Target, a DUF3211 domain-containing protein from Sulfolobaceae: MEITFSTQHNIQALAKILSDPIFTLYKILGAETVSVNGNEFDALISLGVTSLILHGTVYVGNNKVSYKFYSVGTQKGEGGVLEFDLFKEGEIRLIVEFEGRFASFIKFSLRRKIEKNIKRFDEEVRLERIKRKI

Starting binder, a nanobody (VHH): EVQLVESGGGVVQPGRSLRLSCAASGFTISDYLMHWVRQAPGKGLEWIGWIYDDEHIIYNPSLKSLVTISRDDSTNTLYLQMNSLRAEDTAIYYCARRAVVFSPDLGRYWGKGTLVTVSS

Predicted starting complex, target first:
């Protein structure tokens, strides 16, 4: 599934900030806890009465940031991606995919969190740029 | 009936180590996300960490060097090892169960807690 939204921030700043799992998982996915080791991450995301535990890796490409992950407890071959496409100035195209058991529930739940959180996206990025002096 | 019973608390001198246990009954701990949480006198709840399995354990960054969470699936028991205890580690320590998407039951459960007092 795909979510497209506007931004005032330049591609270089977005790529740096979105590639930080601490920013992205907390501010975009609404994670409760995040742990980072190199380009690997673990995150706990509350989905109301249940929880989703993500383990994955961040990849940075040309005007693209990809979070490739699986949900802890999933079967072999199950997993997903959260990808930010930054090719068009002023716009972010966010792709969310998951394959496996409960895929529809997981994608729907993540979509709801993302749609809620992107309402403050430009402000959160602005504050982060000030903190990092970029 | 789901039950979580913490044990191993007590009075301990600063600098010493202590291992807490959480005996689970009525469910299989490997199907759930298990937490350790503490509450110091007059303060709110502070999470210590969570464990899903031996490859997926996360700690509160402020406590990471002082604690180790483990479990024994054959005895259905969760453990918290605490080292180099300080007076500020005085608290009631709780274990808790949370469901993940794949858990067979969605109920959240807490133990009654075990008191740890770090005192000279």
């Amino acid at each position: 599934m795909e979510i497209t939204f506007s931004t005032q921030h330049n591609i270089q700043a977005l790529a740096k900030i979105l590639s930080d799992p601490i920013f992205t998982l907390y501010k975009i996915l609404g994670a409760e806890t995040v742990s980072v080791n190199g380009n690997e991450f673990d995150a706990l995301i509350s989905l109301g009465v249940t929880s989703l535990i993500l383990h994955g890796t961040v990849y940075v490409g040309n005007n693209k940031v990809s979070y490739k992950f699986y949900s802890v407890g999933t079967q072999k071959g199950e997993g997903g991606v959260l990808e930010f496409d930054l090719f068009k100035e002023g716009e972010i195209r966010l792709i969310v995919e998951f394959e496996g058991r409960f895929a529809s529930f997981i994608k729907f739940s993540l979509r709801r969190k993302i749609e809620k959180n992107i309402k403050r996206f430009d402000e959160e990025v602005r504050l982060e740029r000030i903190k990092r002096k970029i | 009936e789901v039950q979580l019973v913490e044990s191993g608390g007590g009075v301990v001198q600063p600098g010493r180590s202590l291992r807490l246990s959480c005996a689970a009954s009525g469910f299989t701990i490997s199907d759930y996300l298990m937490h350790w949480v503490r509450q110091a006198p007059g303060k709110g709840l502070e999470w210590i960490g969570w464990i899903y399995d031996d490859e997926h354990i996360i700690y509160n960054p402020s406590l990471k060097s002082l604690v180790t969470i483990s479990r024994d699936d054959s005895t259905n028991t969760l453990y918290l090892q605490m080292n180099s205890l300080r007076a500020e580690d005085t608290a009631i320590y709780y274990c808790a169960r949370r469901a993940v998407v794949f858990s067979p039951d969605l109920g959240r459960y807490w133990g009654k807690g075990t008191l740890v007092t770090v005192s000279s």

The site lay mainly on the target's β-strands and adjoining loops. Binder L33 (CDR1) and W50 (CDR2) covered target L44 and I53, while binder residues 99 to 101 (CDR3) hydrogen-bonded through their backbone to target T50 and S51. Numbering is sequential along each chain and follows no antibody scheme. All structures and effects on binding were computed by a predictive model, not measured in a laboratory. Each variant was compared with the template, the best design up to that point, beginning with the starting binder.

W50S, in CDR2, was predicted to weaken binding severely. The tryptophan had hydrogen-bonded to target T33 and rested against L44 and I53; with serine, the binder could not be placed reliably. Serine can form hydrogen bonds, but was probably too short to reach T33 or cover the hydrophobic patch.

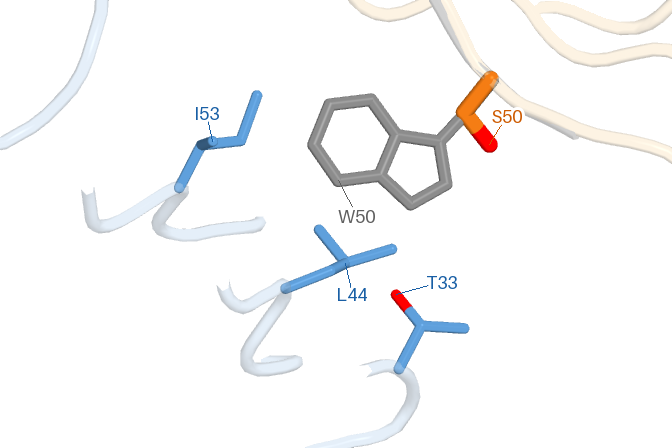
W50S laid onto the template's pose, with the old side chain in gray, the new one in orange and target T33, L44 and I53 in blue. In every panel, a dashed line is a polar contact in that particular model; the text goes by what most predictions agree on, which may be fewer bonds.

A99G, in CDR3, was computed to be unfavorable. Glycine kept the backbone-to-backbone hydrogen bond with target S51 but lost the other backbone bond to that residue. Binder I58 also lost contact with target S35, and binder L106 with target V49, although binder R98 and V101 now met target L44 and L52, respectively. The flexibility of glycine may have loosened the loop.

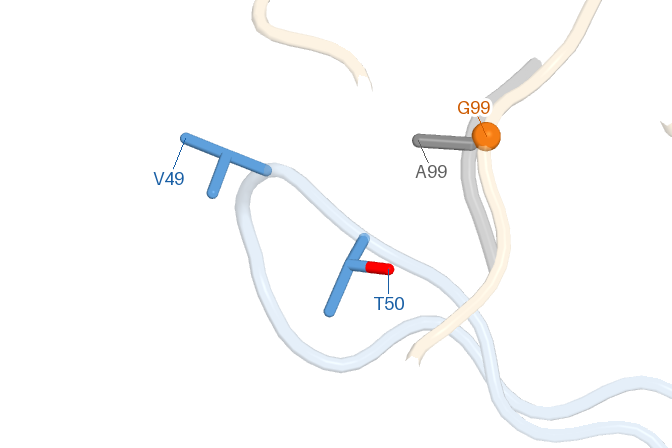
A99G beside target V49 and T50.

With V101L, also in CDR3, predicted affinity was essentially unchanged, and valine was retained. Leucine preserved the backbone bonds to target T50 and S51 and the contact with target F102, and added packing against T50 and the helix residues F105 and I106. This largely hydrophobic corner appeared to accept a longer side chain without rewarding it.

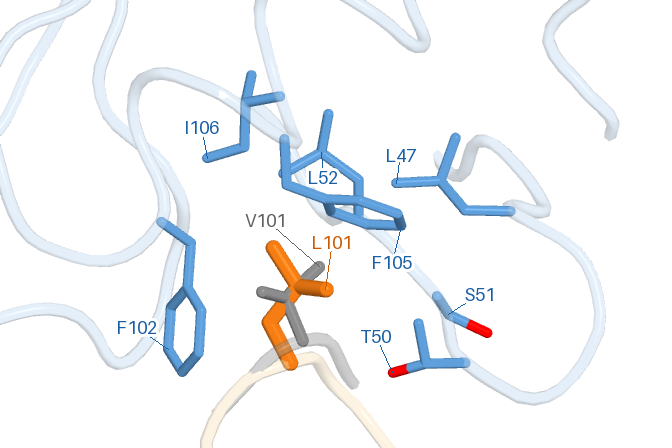
V101L among target T50, S51, F102, F105 and I106.

The A99M variant was expected to be a much weaker binder. Alanine had held its backbone against target S51, whereas methionine left the binding mode uncertain. A long side chain plausibly did not fit where the two backbones ran so close together.

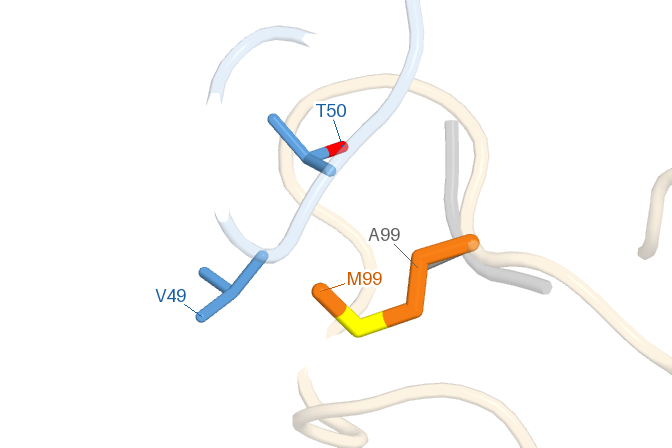
A99M next to target V49 and T50.

With A99Y, the modelled interface deteriorated sharply. No dependable arrangement emerged to replace the alanine's pairing with target S51. Taken with glycine and methionine, tyrosine suggested that alanine suited this position by being compact while still restraining the backbone.

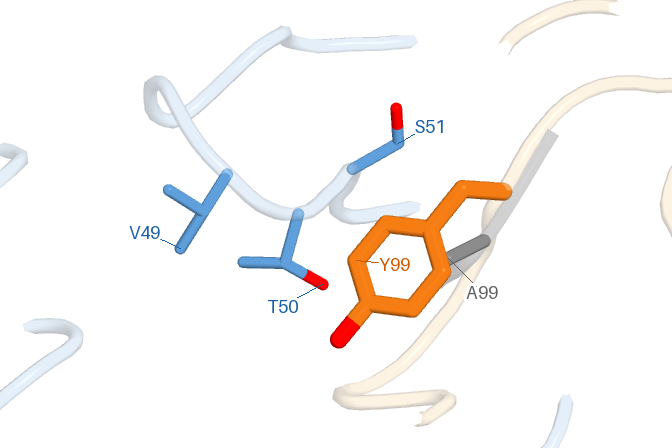
A99Y with target V49, T50 and S51.

Y52D, in CDR2, was computed to be highly unfavorable. The tyrosine had lain against target I53, V72 and G73, and the variant had no well-defined position on the target. Aspartate removed a broad ring and introduced a charge beside nonpolar residues, either of which could have accounted for the loss.

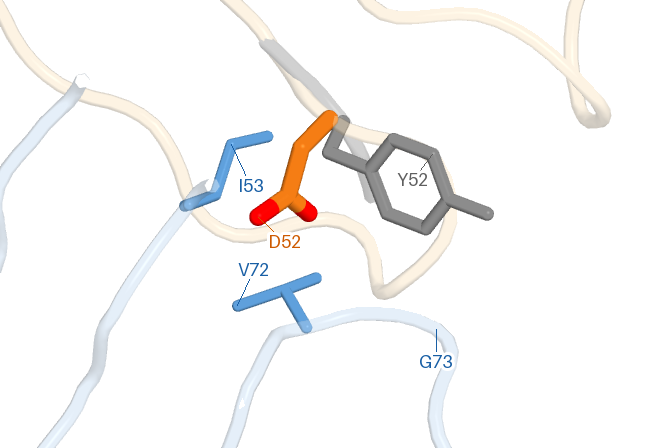
Y52D superimposed on the template's pose, with target I53, V72 and G73.

Predicted affinity was far lower for W50I. The contacts of tryptophan with target T33, L44 and I53 gave way to a complex that could not be modelled with confidence. Since serine had also fared badly, the position seemed to need the wide indole ring, its hydrogen-bond donor or both, and hydrophobic character alone appeared insufficient.

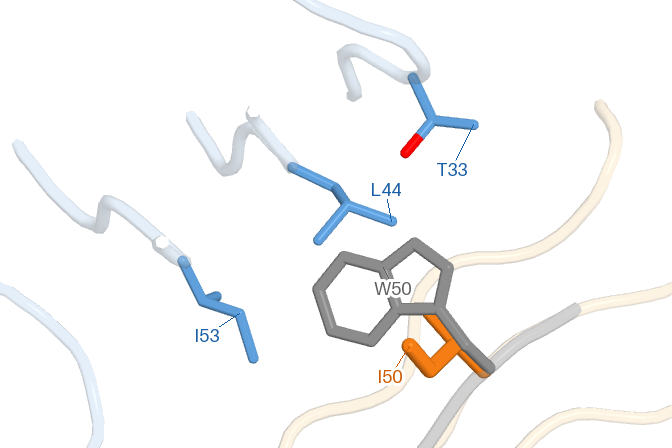
W50I laid onto the template's pose near target T33, L44 and I53.

V100R, in CDR3, was predicted to weaken binding. Valine had touched target I53 while its backbone bonded to T50, but the arginine variant could not be positioned with any certainty. A long, charged side chain was probably a poor substitute for a compact nonpolar one beside I53.

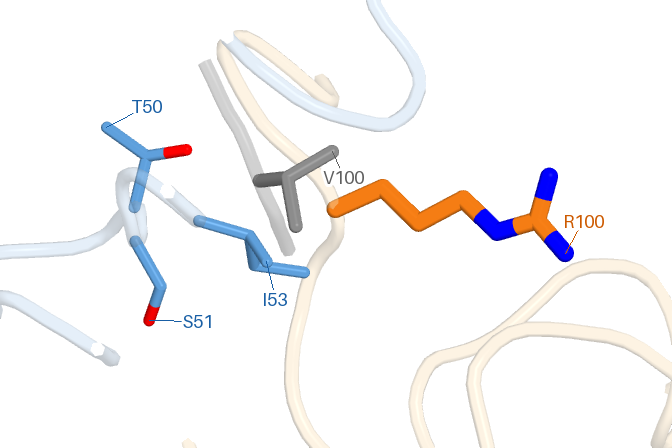
V100R alongside target T50, S51 and I53.

With F102G, in CDR3, the modelled interface improved, and this variant became the template. The binder's phenylalanine had contacted target S71, G73, T74, R101 and F102. Glycine only grazed the target's F102, while neighboring binder V101 gained contact with target I106. Despite its extensive contacts, the ring may have kept the loop from settling, or glycine may have allowed a more suitable backbone turn.

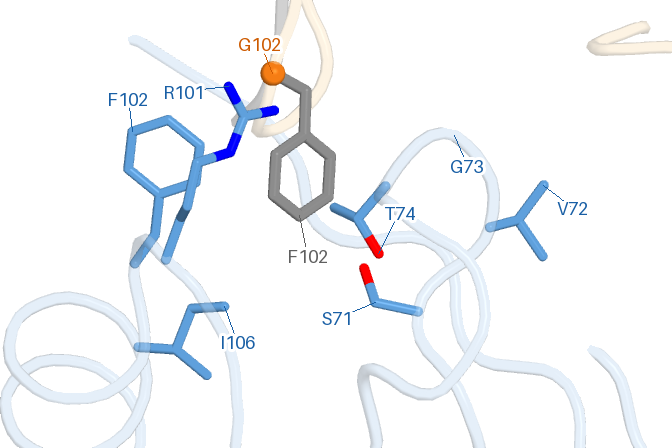
Binder mutation F102G with target S71, G73, T74, R101, F102 and I106.

Added to the F102G template, D53E in CDR2 was computed to be strongly unfavorable. The aspartate had made no lasting contact with the target, yet with glutamate the binder's placement became unreliable. The contacts did not explain this result. Because the charge was conserved, an effect on the shape of CDR2 was one possibility.

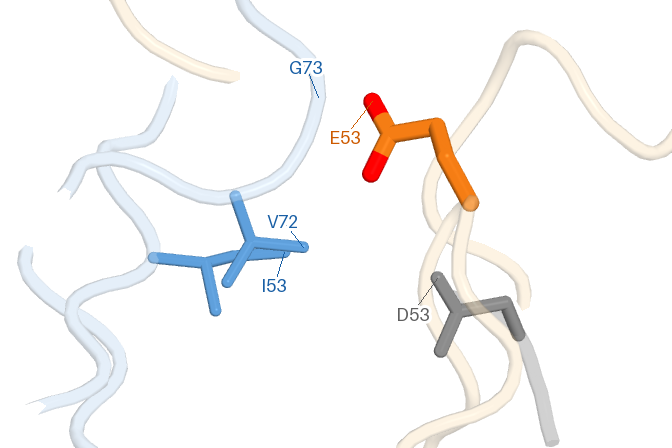
D53E overlaid on the template's pose, with target I53, V72 and G73.

I58M, also in CDR2, left predicted affinity about level and was not carried forward. Methionine kept the isoleucine's contacts with target S35 and D42 and extended to T33 and V34. Spreading a nonpolar side chain over this mostly polar surface apparently brought no net benefit.

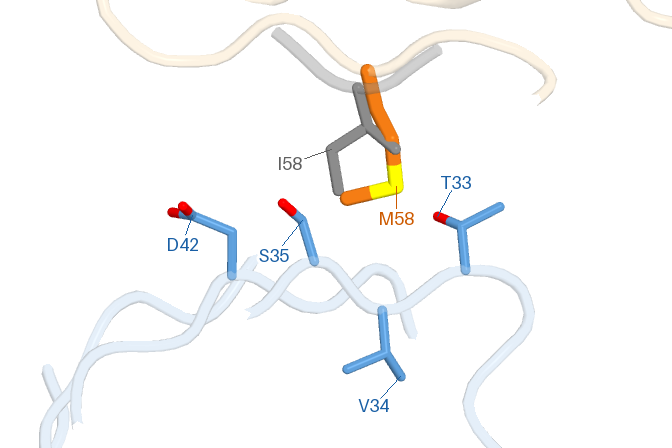
I58M against target T33, V34, S35 and D42.

R98S, in CDR3, was computed to be roughly neutral, so the template kept arginine. That residue had formed a salt bridge with target E32 and a hydrogen bond to S51, whereas serine made no persistent contact. Binder A99 also lost a backbone bond to target S51, while binder I58 and V101 gained contact with target T33 and L52, respectively. The new packing may have compensated, or the salt bridge may have been worth little in competition with water.

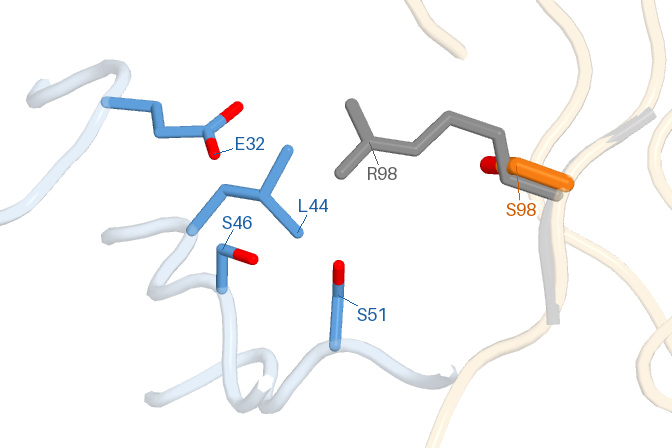
R98S with target E32, L44, S46 and S51.

The CDR1 variant H35L was expected to bind about as well as the template and was not adopted. Histidine had only brushed target L44, and leucine made no consistent contact, suggesting that this position contributed little directly.

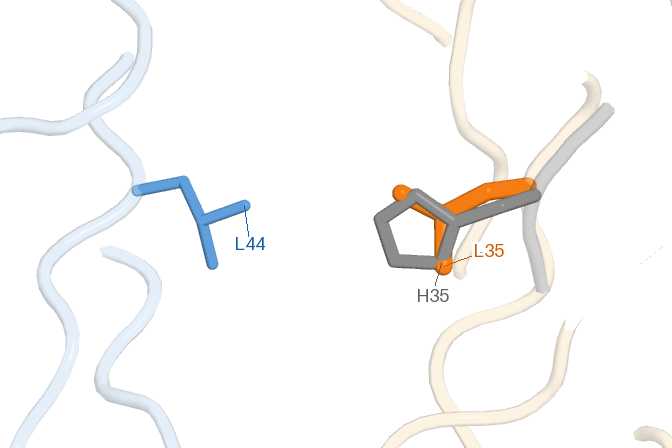
H35L near target L44.

L33K, in CDR1, was predicted to weaken binding greatly. Leucine had sat on target L44 and I53, and no trustworthy binding mode was found with lysine. Burying a charged amine against these aliphatic residues would probably have been costly.

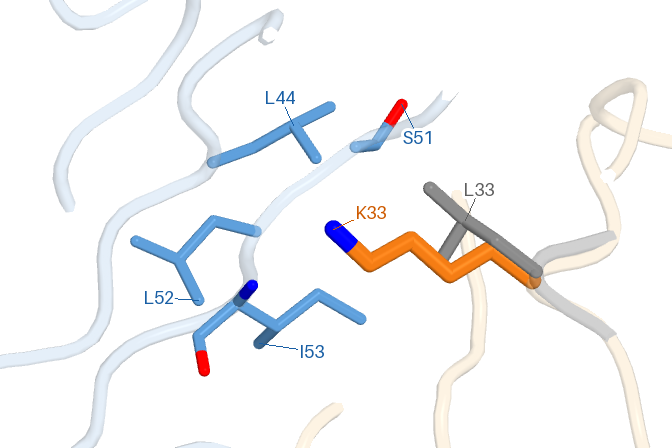
L33K laid onto the template's pose, with target L44, S51, L52 and I53.

Predicted affinity was higher with I58V, in CDR2, and the mutation was kept. Valine, shorter by a methyl group, stayed against target S35 but no longer reached D42. Withdrawing nonpolar bulk from that carboxylate may have helped, consistent with methionine retaining the contact and bringing no gain, although the contacts alone did not establish a cause.

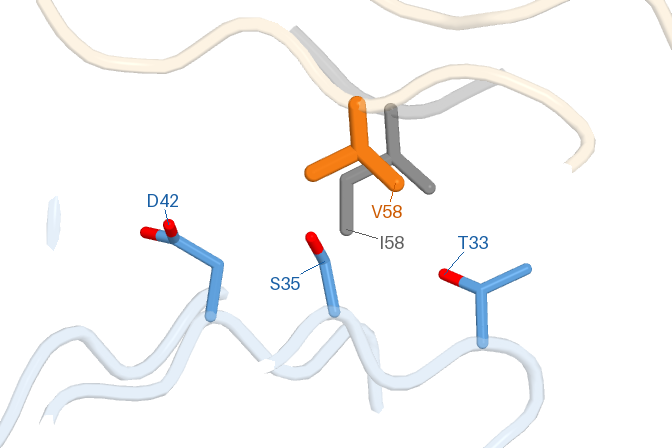
I58V beside target T33, S35 and D42.

The best design overall was F102G+I58V. It was expected to be a much stronger binder than the starting nanobody, although confidence in its modelled interface was only moderate.

Final binder: EVQLVESGGGVVQPGRSLRLSCAASGFTISDYLMHWVRQAPGKGLEWIGWIYDDEHIVYNPSLKSLVTISRDDSTNTLYLQMNSLRAEDTAIYYCARRAVVGSPDLGRYWGKGTLVTVSS

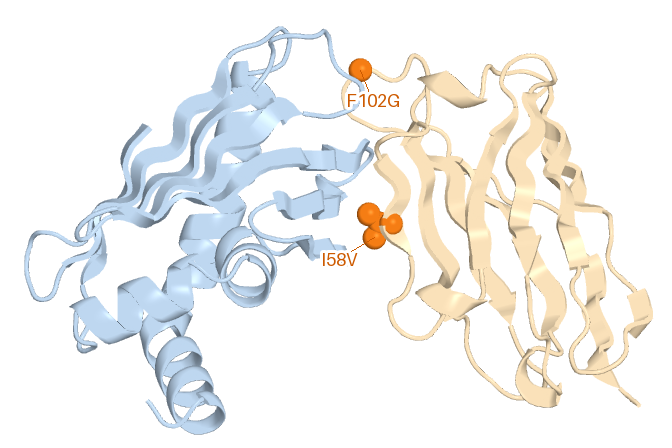
The final complex, with the target in pale blue, the binder in pale orange and the F102G+I58V positions as orange spheres.

Overall, the predictions favored a binder that covered target L44, I53 and V72 with nonpolar and aromatic side chains: leucine at binder position 33, tryptophan at 50, tyrosine at 52 and valine at 100. They also favored a CDR3 backbone hydrogen-bonded to target T50 and S51, with alanine at binder position 99 and either valine or leucine at 101. Smaller residues were preferred at binder positions 102 (glycine) and 58 (valine), whereas binder H35 and R98 each tolerated the replacement tried. The predictions argued against charges on the hydrophobic patch, a smaller side chain at 50, either glycine or bulk at 99, and lengthening binder D53 to glutamate. Added contact alone did not raise predicted affinity.